Mutating a minibinder against a bacterial TTHB210-like domain-containing protein

Target sequence (possibly one domain of the protein): MPALAQGVEHAPPGGAYKKVSELVKLPDFLPGLGTLYVDPKTLPAGPFLAYDHTGRLVSTIYMVPLKDINEQKQFGDLPAPGGKVDHVTLSYNAGHPGVPDPHYHIVLWHVPKGQESLVAK

Starting 82-residue minibinder: SKVILIVTLKDENGKEIQAYKVIYDKKTGKFDVEPLYKDKPPITFFGKETLNIVKNLLRLALKLLAKMGVIDPVSVKFEEVN

Folding the sequences together gives this model.
Amino acid sequence: MPALAQGVEHAPPGGAYKKVSELVKLPDFLPGLGTLYVDPKTLPAGPFLAYDHTGRLVSTIYMVPLKDINEQKQFGDLPAPGGKVDHVTLSYNAGHPGVPDPHYHIVLWHVPKGQESLVAK
Amino acid sequence: SKVILIVTLKDENGKEIQAYKVIYDKKTGKFDVEPLYKDKPPITFFGKETLNIVKNLLRLALKLLAKMGVIDPVSVKFEEVN
Repeated sequence: MPALAQGVEHAPPGGAYKKVSELVKLPDFLPGLGTLYVDPKTLPAGPFLAYDHTGRLVSTIYMVPLKDINEQKQFGDLPAPGGKVDHVTLSYNAGHPGVPDPHYHIVLWHVPKGQESLVAK
Repeated sequence: SKVILIVTLKDENGKEIQAYKVIYDKKTGKFDVEPLYKDKPPITFFGKETLNIVKNLLRLALKLLAKMGVIDPVSVKFEEVN
């Protein structure tokens, strides 16, 4: 039986996860992504747990610098705390606080595509 | 049976550049990757560097999906097309 990891379905996820806005100069809620939590020991790659305004887990995000993608770097030990994945988004970012180098977000959505709007604003 | 995942590629502004239908056959462990939008340029239109980045991102995404139990841990192979 596949099971969601205990304690991560609703914000705050607990354990070693910290709210990203407490670690870097970013707003608590990021339009398009949600409120992000990360275990600081996994930075910069993540995983980042993303929550909507009601505290529901909507996605798990990994941030992979272009340098690592071009070098085909192995990420074999990254945790995978999320559960069932509905669809995937790969999106480019030129850099932001916390990950200043150009990178991609690998967004593993735990909700249907029509519910990405839960974190649009 | 088969597992179907939609993988969307977006630029920095959130614009969809392309999407892929990734079809995983649980019985054989094989993947097929098909472009979703026929009227959009194929990823090879944007050059070899962009193609390699997208292929490596898909490989990494599929490894993470395997770790989450969505698919079995298998090697992913893409057909090279120019």

The site comprised a target strand around V88 to Y92 and a neighboring hydrophobic surface that included I69, F75, V85, Y104, I106 and L108. Initially, the binder's first strand paired with that target strand through backbone hydrogen bonds, while its helix covered the hydrophobic surface. Every binding verdict here came from a prediction, as did every structure, and nothing was measured. Each variant was built on the best design so far, called the parent sequence.

1. K10->I + E12->D changed a lysine that paired with target L90 and Y92 and formed a salt bridge with target E116, and a glutamate that hydrogen-bonded to the target A94 backbone. With this variant, binding was expected to fall sharply relative to the parent sequence, which was kept. The binder could not be placed reliably, so the loss of those polar contacts is only a possible cause.

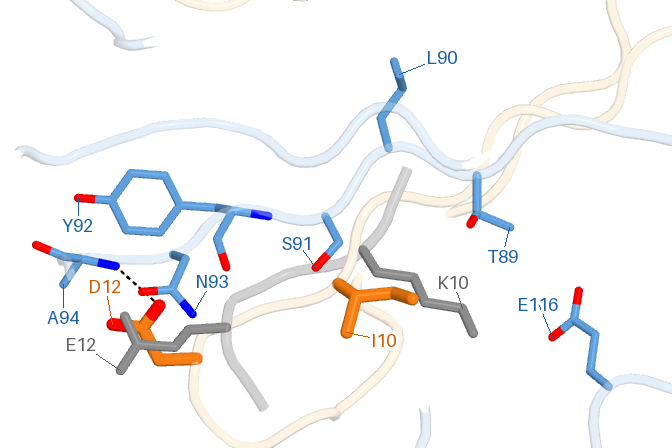
K10->I + E12->D near target T89 to A94 and E116, with old side chains in gray, new ones in orange and target residues in blue. In every panel, a dashed line is a polar contact in that particular model; the text counts only contacts that most of the models share.

2. I6->V + E12->L + V70->W altered a backbone partner of target V88, the same loop glutamate, and a loop valine resting on target V85. Judged against the parent sequence, the mutations conferred greatly diminished predicted binding and were dropped. No trustworthy arrangement emerged. Both variants so far had replaced binder E12, but neither tested it alone.

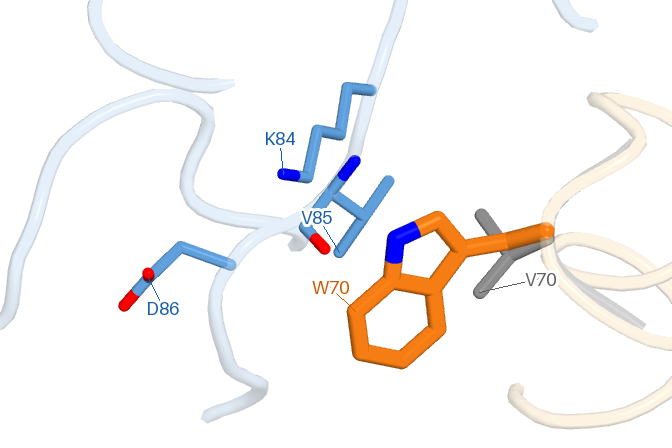
V70->W beside target K84, V85 and D86.

3. I53->Q + V70->E replaced a helix isoleucine lying against target I69 and Y104, and the valine on target V85. Following these mutations, the complex was predicted to be more stable, and this became the parent sequence. Binder Q53 hydrogen-bonded to target N70, while binder E70 formed a salt bridge with target K84 and a hydrogen bond to the target V85 backbone. Both plausibly suited the site's polar rim. The binder also shifted: its I6 and V7 lost their contacts, and its P42 and I43, leading into the fourth strand, took over at target V88.

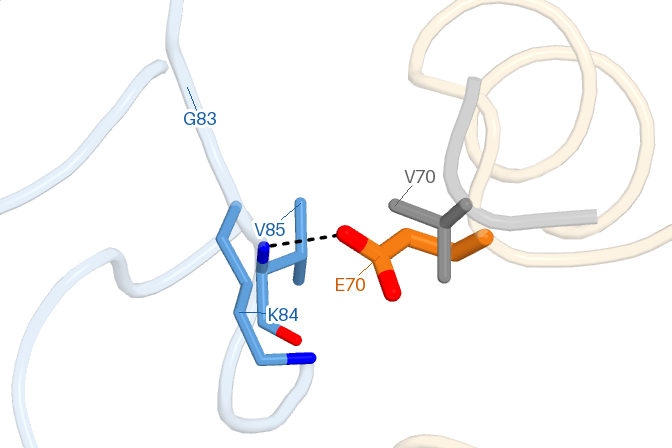
V70->E with target G83, K84 and V85.

4. L60->I + S75->E involved a helix leucine touching target V64, F75 and I106, and a fifth-strand serine with no lasting target contact. The pair made predicted binding essentially no different, so the parent sequence stayed. Binder I60 still reached target F75 and I106, which apparently sufficed despite small losses elsewhere, and binder E75 remained off the interface.

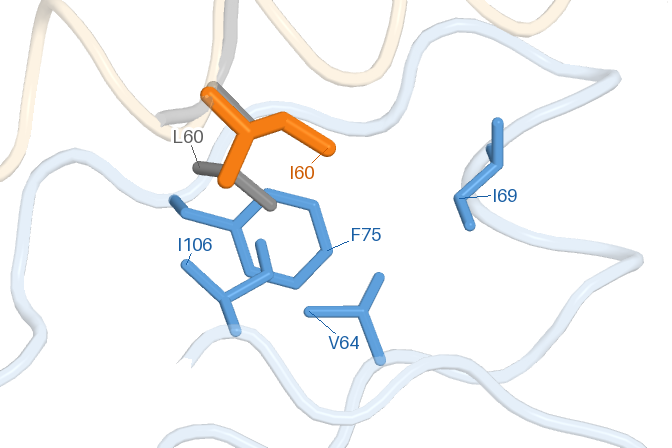
L60->I among target V64, I69, F75 and I106.

5. T44->L + K63->Y changed a fourth-strand threonine whose backbone paired with target V88 and L90, and a helix lysine hydrogen-bonded to target Q74. Binding was expected to decrease with this variant, and it was discarded. Binder Y63 reached target G76, but binder L44 lost the pairing, and the first strand returned to the target. Threonine favors extended strands, so replacing it may have undermined the fourth-strand arrangement.

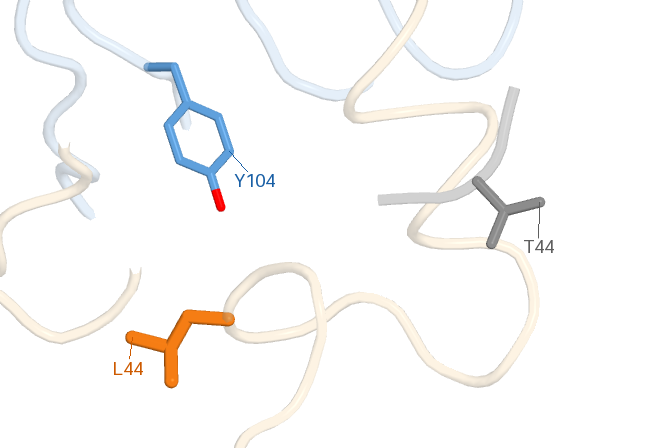
T44->L near target Y104, with the old binder laid onto the new pose.

6. I43->V + G47->Y affected a strand isoleucine against target V88 and L90, and a loop glycine grazing target Y92 and Y104. Compared with the parent sequence, they conferred much poorer modelled binding and were not kept. The valine retained both partners and the tyrosine met target Y92, so the contacts do not explain the drop. The loop may have needed glycine's flexibility.

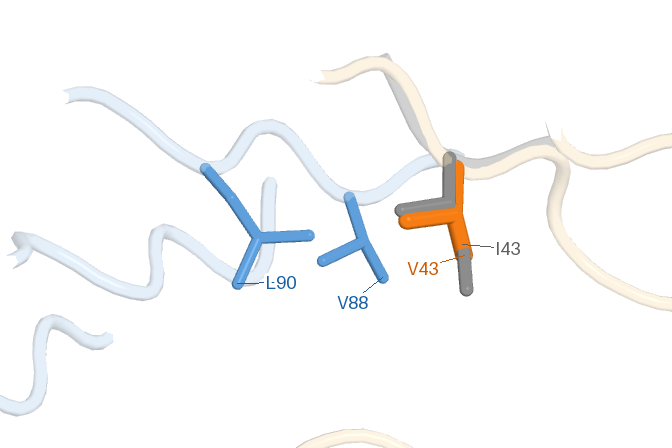
I43->V with target V88 and L90.

7. P41->N + G47->F + L65->Q replaced a loop proline on target V85, that same glycine, and a helix leucine against target V85 and V88. Afterward, the computed complex was far less stable, and the parent sequence stood. Binder F47 lay against target Y92 and Y104, but binder N41 disengaged, binder Q65 lost target V88, and the pose shifted toward the first strand. A polar amide on a hydrophobic patch and the loss of glycine are both plausible causes.

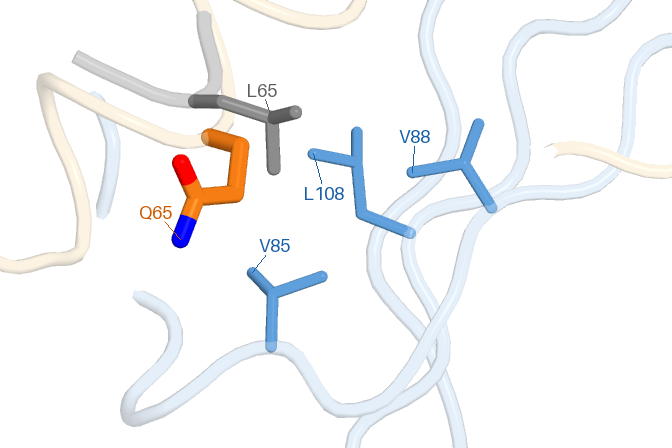
L65->Q near target V85, V88 and L108.

8. F46->Q + L58->T changed a strand phenylalanine that lay over target T89 and S91 and paired with target L90 and Y92, plus a helix leucine just brushing target L90. They made predicted binding stronger and were carried forward. Binder Q46 kept hydrogen bonds to the target backbone, binder T58 had no persistent contact, and binder M68 gained target P81. Glutamine may suit the small polar side chains of this stretch better than a phenyl ring, although neither mutation was tested alone.

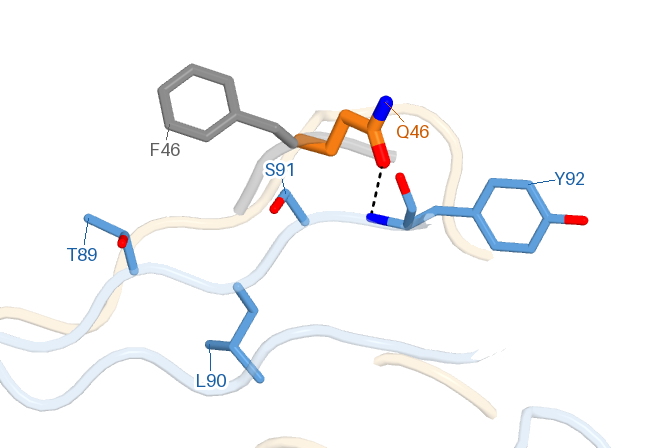
F46->Q along target T89, L90, S91 and Y92.

9. L64->K + L65->F + M68->F altered helix residues that together covered target T60, Y62, A80 to G82, V85, V88, I106 and L108. With this variant, binding was expected to drop steeply, and it was rejected. The model found no dependable placement. Burying a lysine's charge among hydrophobic groups could be responsible, as could crowding from the added rings.

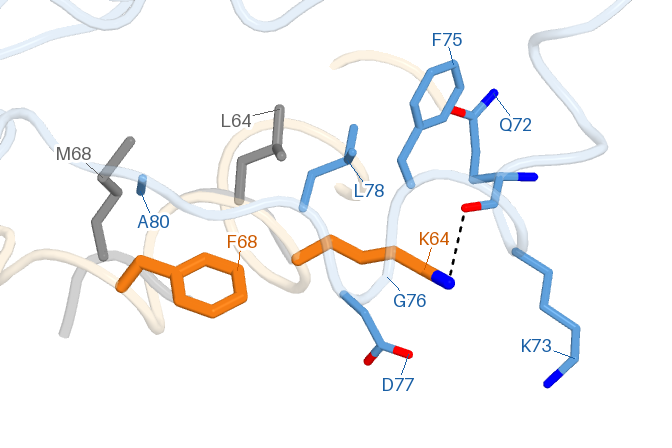
M68->F + L64->K with target Q72, K73, F75 to L78 and A80.

10. E49->D + L65->Y shortened a loop glutamate hydrogen-bonded to target Y104 and enlarged the leucine on target V85 and V88. Set against the parent sequence, the pair conferred far weaker predicted binding and was dropped. The aspartate kept its hydrogen bond, and the tyrosine added target H87 and a bond to the target V88 backbone. However, binder L57, L60 and M68 each lost a contact, suggesting that the ring disturbed the seating of the helix.

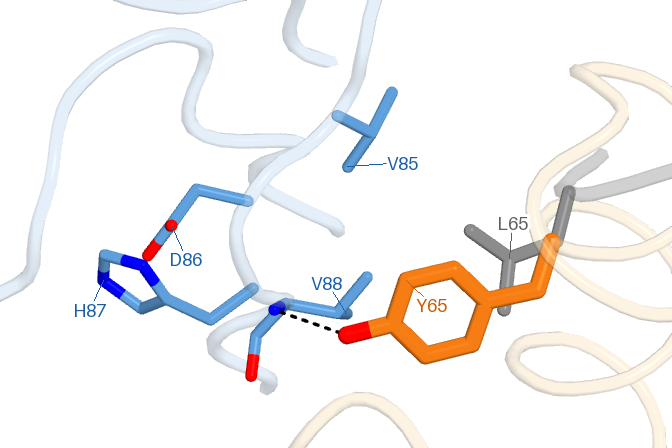
L65->Y beside target V85, D86, H87 and V88.

11. F45->W + E49->K changed a strand phenylalanine resting on target L90 and the glutamate at target Y104. Following these mutations, the modelled complex was much less stable, so neither was retained. Both new side chains touched target Y104, but the glutamate's hydrogen bond was gone, and binder L57 and M68 lost target L90 and P81, respectively. Tryptophan's bulk or the reversed charge may have been at fault.

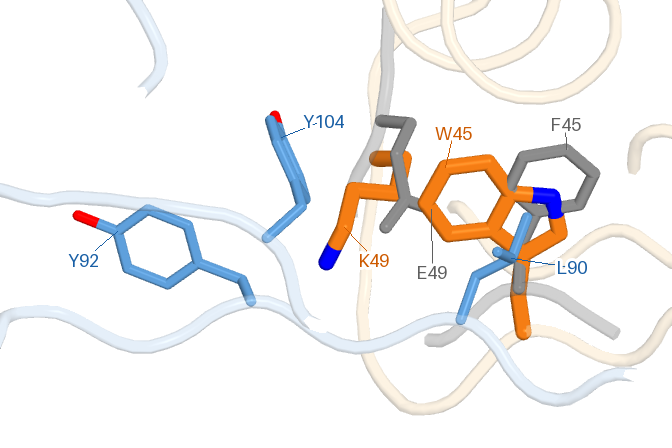
E49->K + F45->W with target L90, Y92 and Y104.

12. P42->R + A61->V replaced a loop proline that touched target H87 and paired with target V88, and a helix alanine only skimming that valine. They left expected binding about the same, and the parent sequence was unchanged. The arginine preserved the backbone pairing without the histidine contact. Binder V61 reached target V88 and L90 while binder L65 lost target V88, so gains and losses may have cancelled.

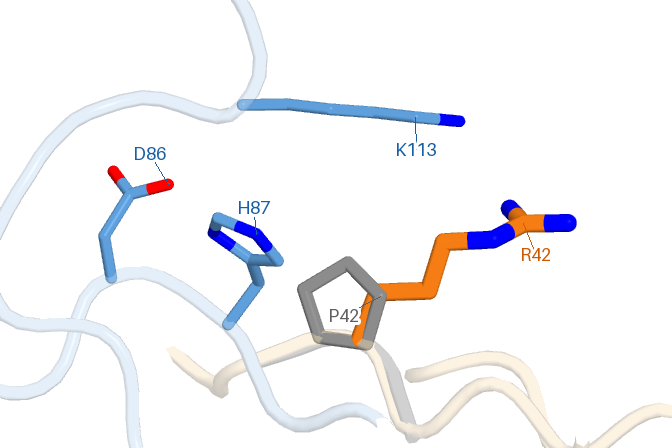
P42->R near target D86, H87 and K113.

13. K67->Y + E70->I changed a helix lysine that touched target A80 and bonded to the target L78 backbone, and the glutamate at target K84 and V85. Binding of this variant was expected to decrease greatly, and it was set aside. The tyrosine lay against target D77 and L78, and the isoleucine against target V85. Neither replaced the hydrogen bonds to the backbone, which suggests that this target loop prefers polar partners.

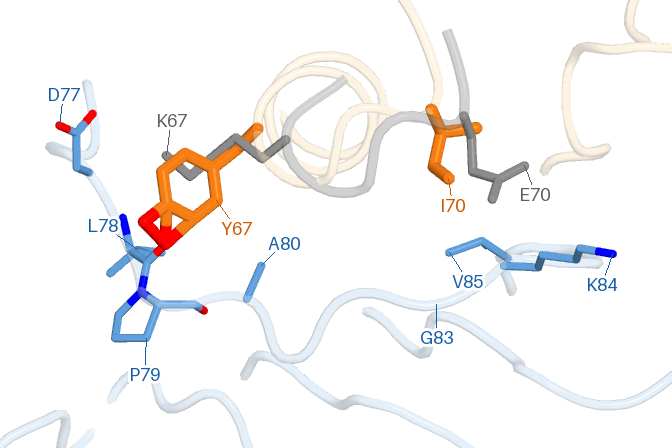
K67->Y + E70->I along target D77 to A80 and G83 to V85.

14. F31->A + E49->P + M68->Y involved a third-strand residue off the interface, the glutamate bonded to target Y104, and a helix methionine among target T60, A80, P81, G82, V85 and L108. Judged against the parent sequence, they conferred improved predicted binding, and all were adopted. Binder Y68 kept much of the methionine's packing and hydrogen-bonded to target Y62, while binder Q46 gained a bond to target S91. Binder P49 only grazed target Y104, and binder A31 had no lasting contact. The tyrosine's combination of ring and hydroxyl is an attractive explanation, but it was not isolated.

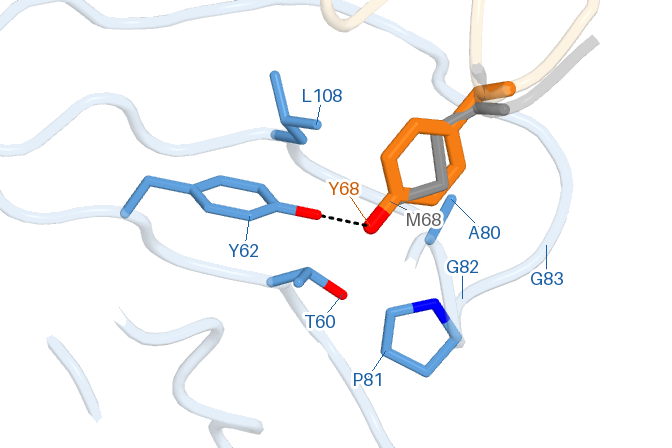
M68->Y among target T60, Y62, A80 to G83 and L108.

15. P41->V + N56->F replaced a proline in marginal contact with target V85 to H87, and a helix asparagine that touched target Q72 and hydrogen-bonded to the target I69 backbone. The resulting complex was predicted to be far less stable, and the variant was discarded. The valine met target H87 and the phenylalanine added target F75, but the asparagine's bond disappeared, as did those from binder Q46 to target S91 and Y92. Extra hydrophobic contact and new bonds elsewhere apparently could not compensate.

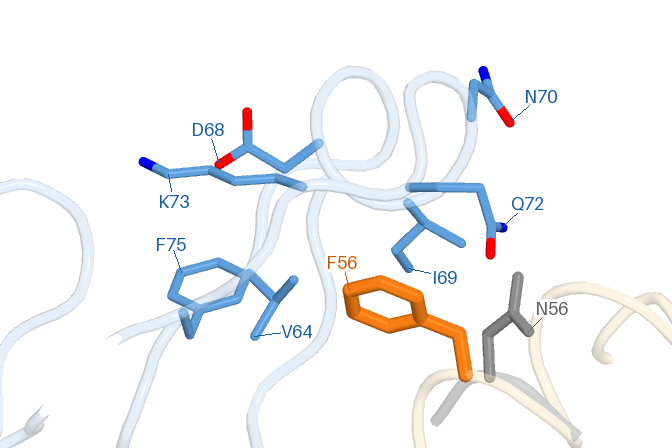
N56->F with nearby target residues, including I69, N70, Q72 and F75.

16. K48->P + P73->G changed two loop residues, a lysine scarcely reaching target Y104 and a proline without a regular target partner. They made computed binding much weaker and were not kept. Neither position gained a contact, yet binder Y68 lost its hydrogen bond and packing with target Y62. Stiffening one loop and loosening another may have disturbed the interface indirectly.

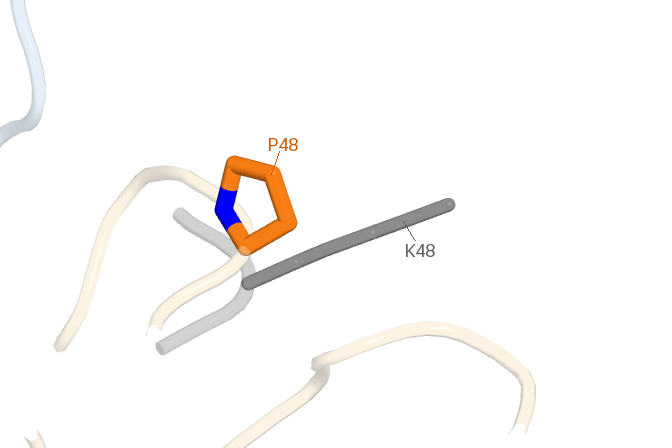
K48->P, with no target residue close enough to be drawn.

17. L9->V + Y37->I + T58->L altered strand, loop and helix positions that had no sustained target contact. With this variant, binding was expected to stay level with the parent sequence, which was retained. The restored leucine only brushed target L90, and the others remained clear. This hints that F46->Q mattered more than L58->T in variant 8, though the accompanying mutations leave doubt.

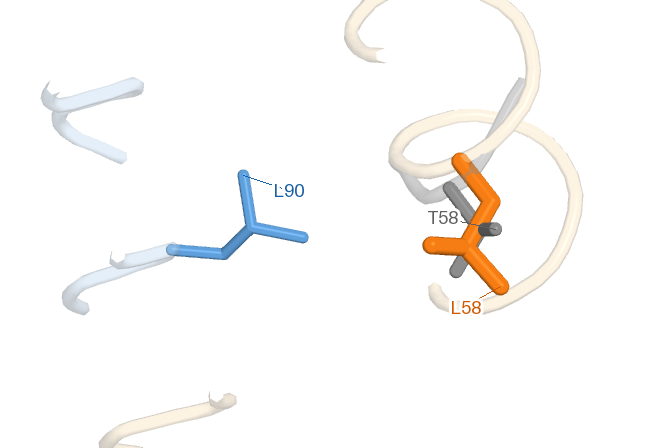
T58->L near target L90.

18. L60->I + K63->N changed the helix leucine on target F75 and I106, and a lysine lightly touching target Q74. Relative to the parent sequence, the pair conferred no appreciable change in predicted binding and was not adopted. The isoleucine held both hydrophobic partners, as in variant 4, while the asparagine made no lasting contact. The lysine probably contributed little at this stage.

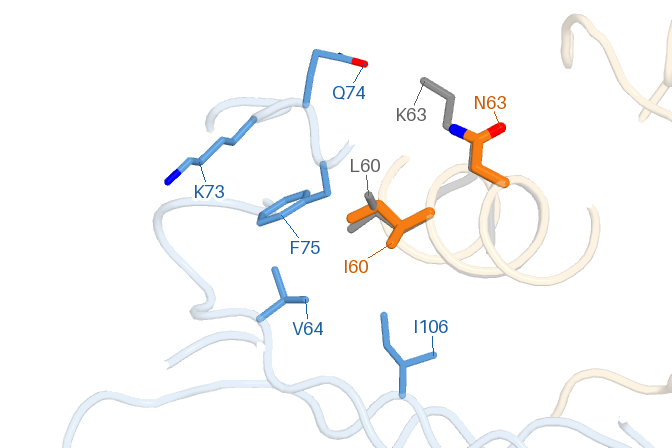
L60->I + K63->N with target V64, K73, Q74, F75 and I106.

The best design overall was variant 14, which carried F31->A + F46->Q + E49->P + I53->Q + L58->T + M68->Y + V70->E. Its interface was modelled with confidence, and it was predicted to bind far better than the starting design.

Final sequence: SKVILIVTLKDENGKEIQAYKVIYDKKTGKADVEPLYKDKPPITFQGKPTLNQVKNLTRLALKLLAKYGEIDPVSVKFEEVN

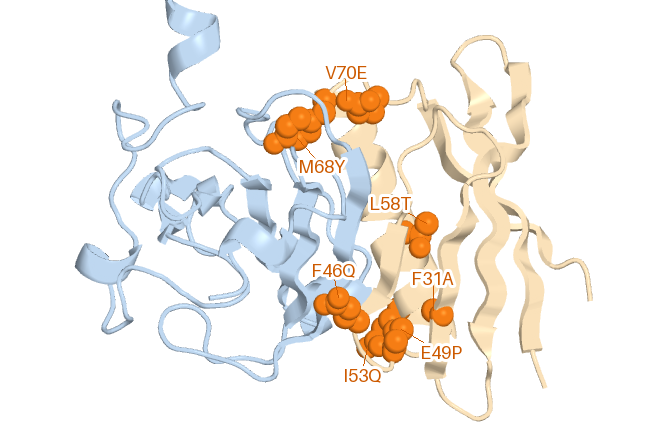
The whole final complex, with the target in pale blue, the binder in pale orange and side chains that differ from the start as orange spheres.

For this target, the predictions favored a binder strand paired with target V88, L90 and Y92. Binder P42, T44 and Q46 supplied the backbone hydrogen bonds, its hydrophobic I43 and F45 covered target V88 and L90 between them, and its Q46 side chain bonded to target S91. Beside that strand, they favored a helix with medium-sized aliphatic residues at binder positions 57, 60, 64 and 65, facing target I69, Y104, F75, I106, Y62, V85 and V88. Isoleucine served about as well as leucine at 60, and tyrosine at 68 combined packing with a hydrogen bond to target Y62.

Around the rim, the predictions favored polar side chains: binder Q53 for target N70, binder N56 for the target I69 backbone, and binder K67 and E70 for salt bridges with target D77 and K84. They disfavored variants with hydrophobic replacements at binder 56, 67 and 70, a charge at 64, glutamine or an aromatic ring at 65, leucine at 44, or a ring in place of G47. The pairs F45->W + E49->K and K48->P + P73->G also fared badly. Since every variant combined mutations, these warnings apply more firmly to the combinations than to any single residue.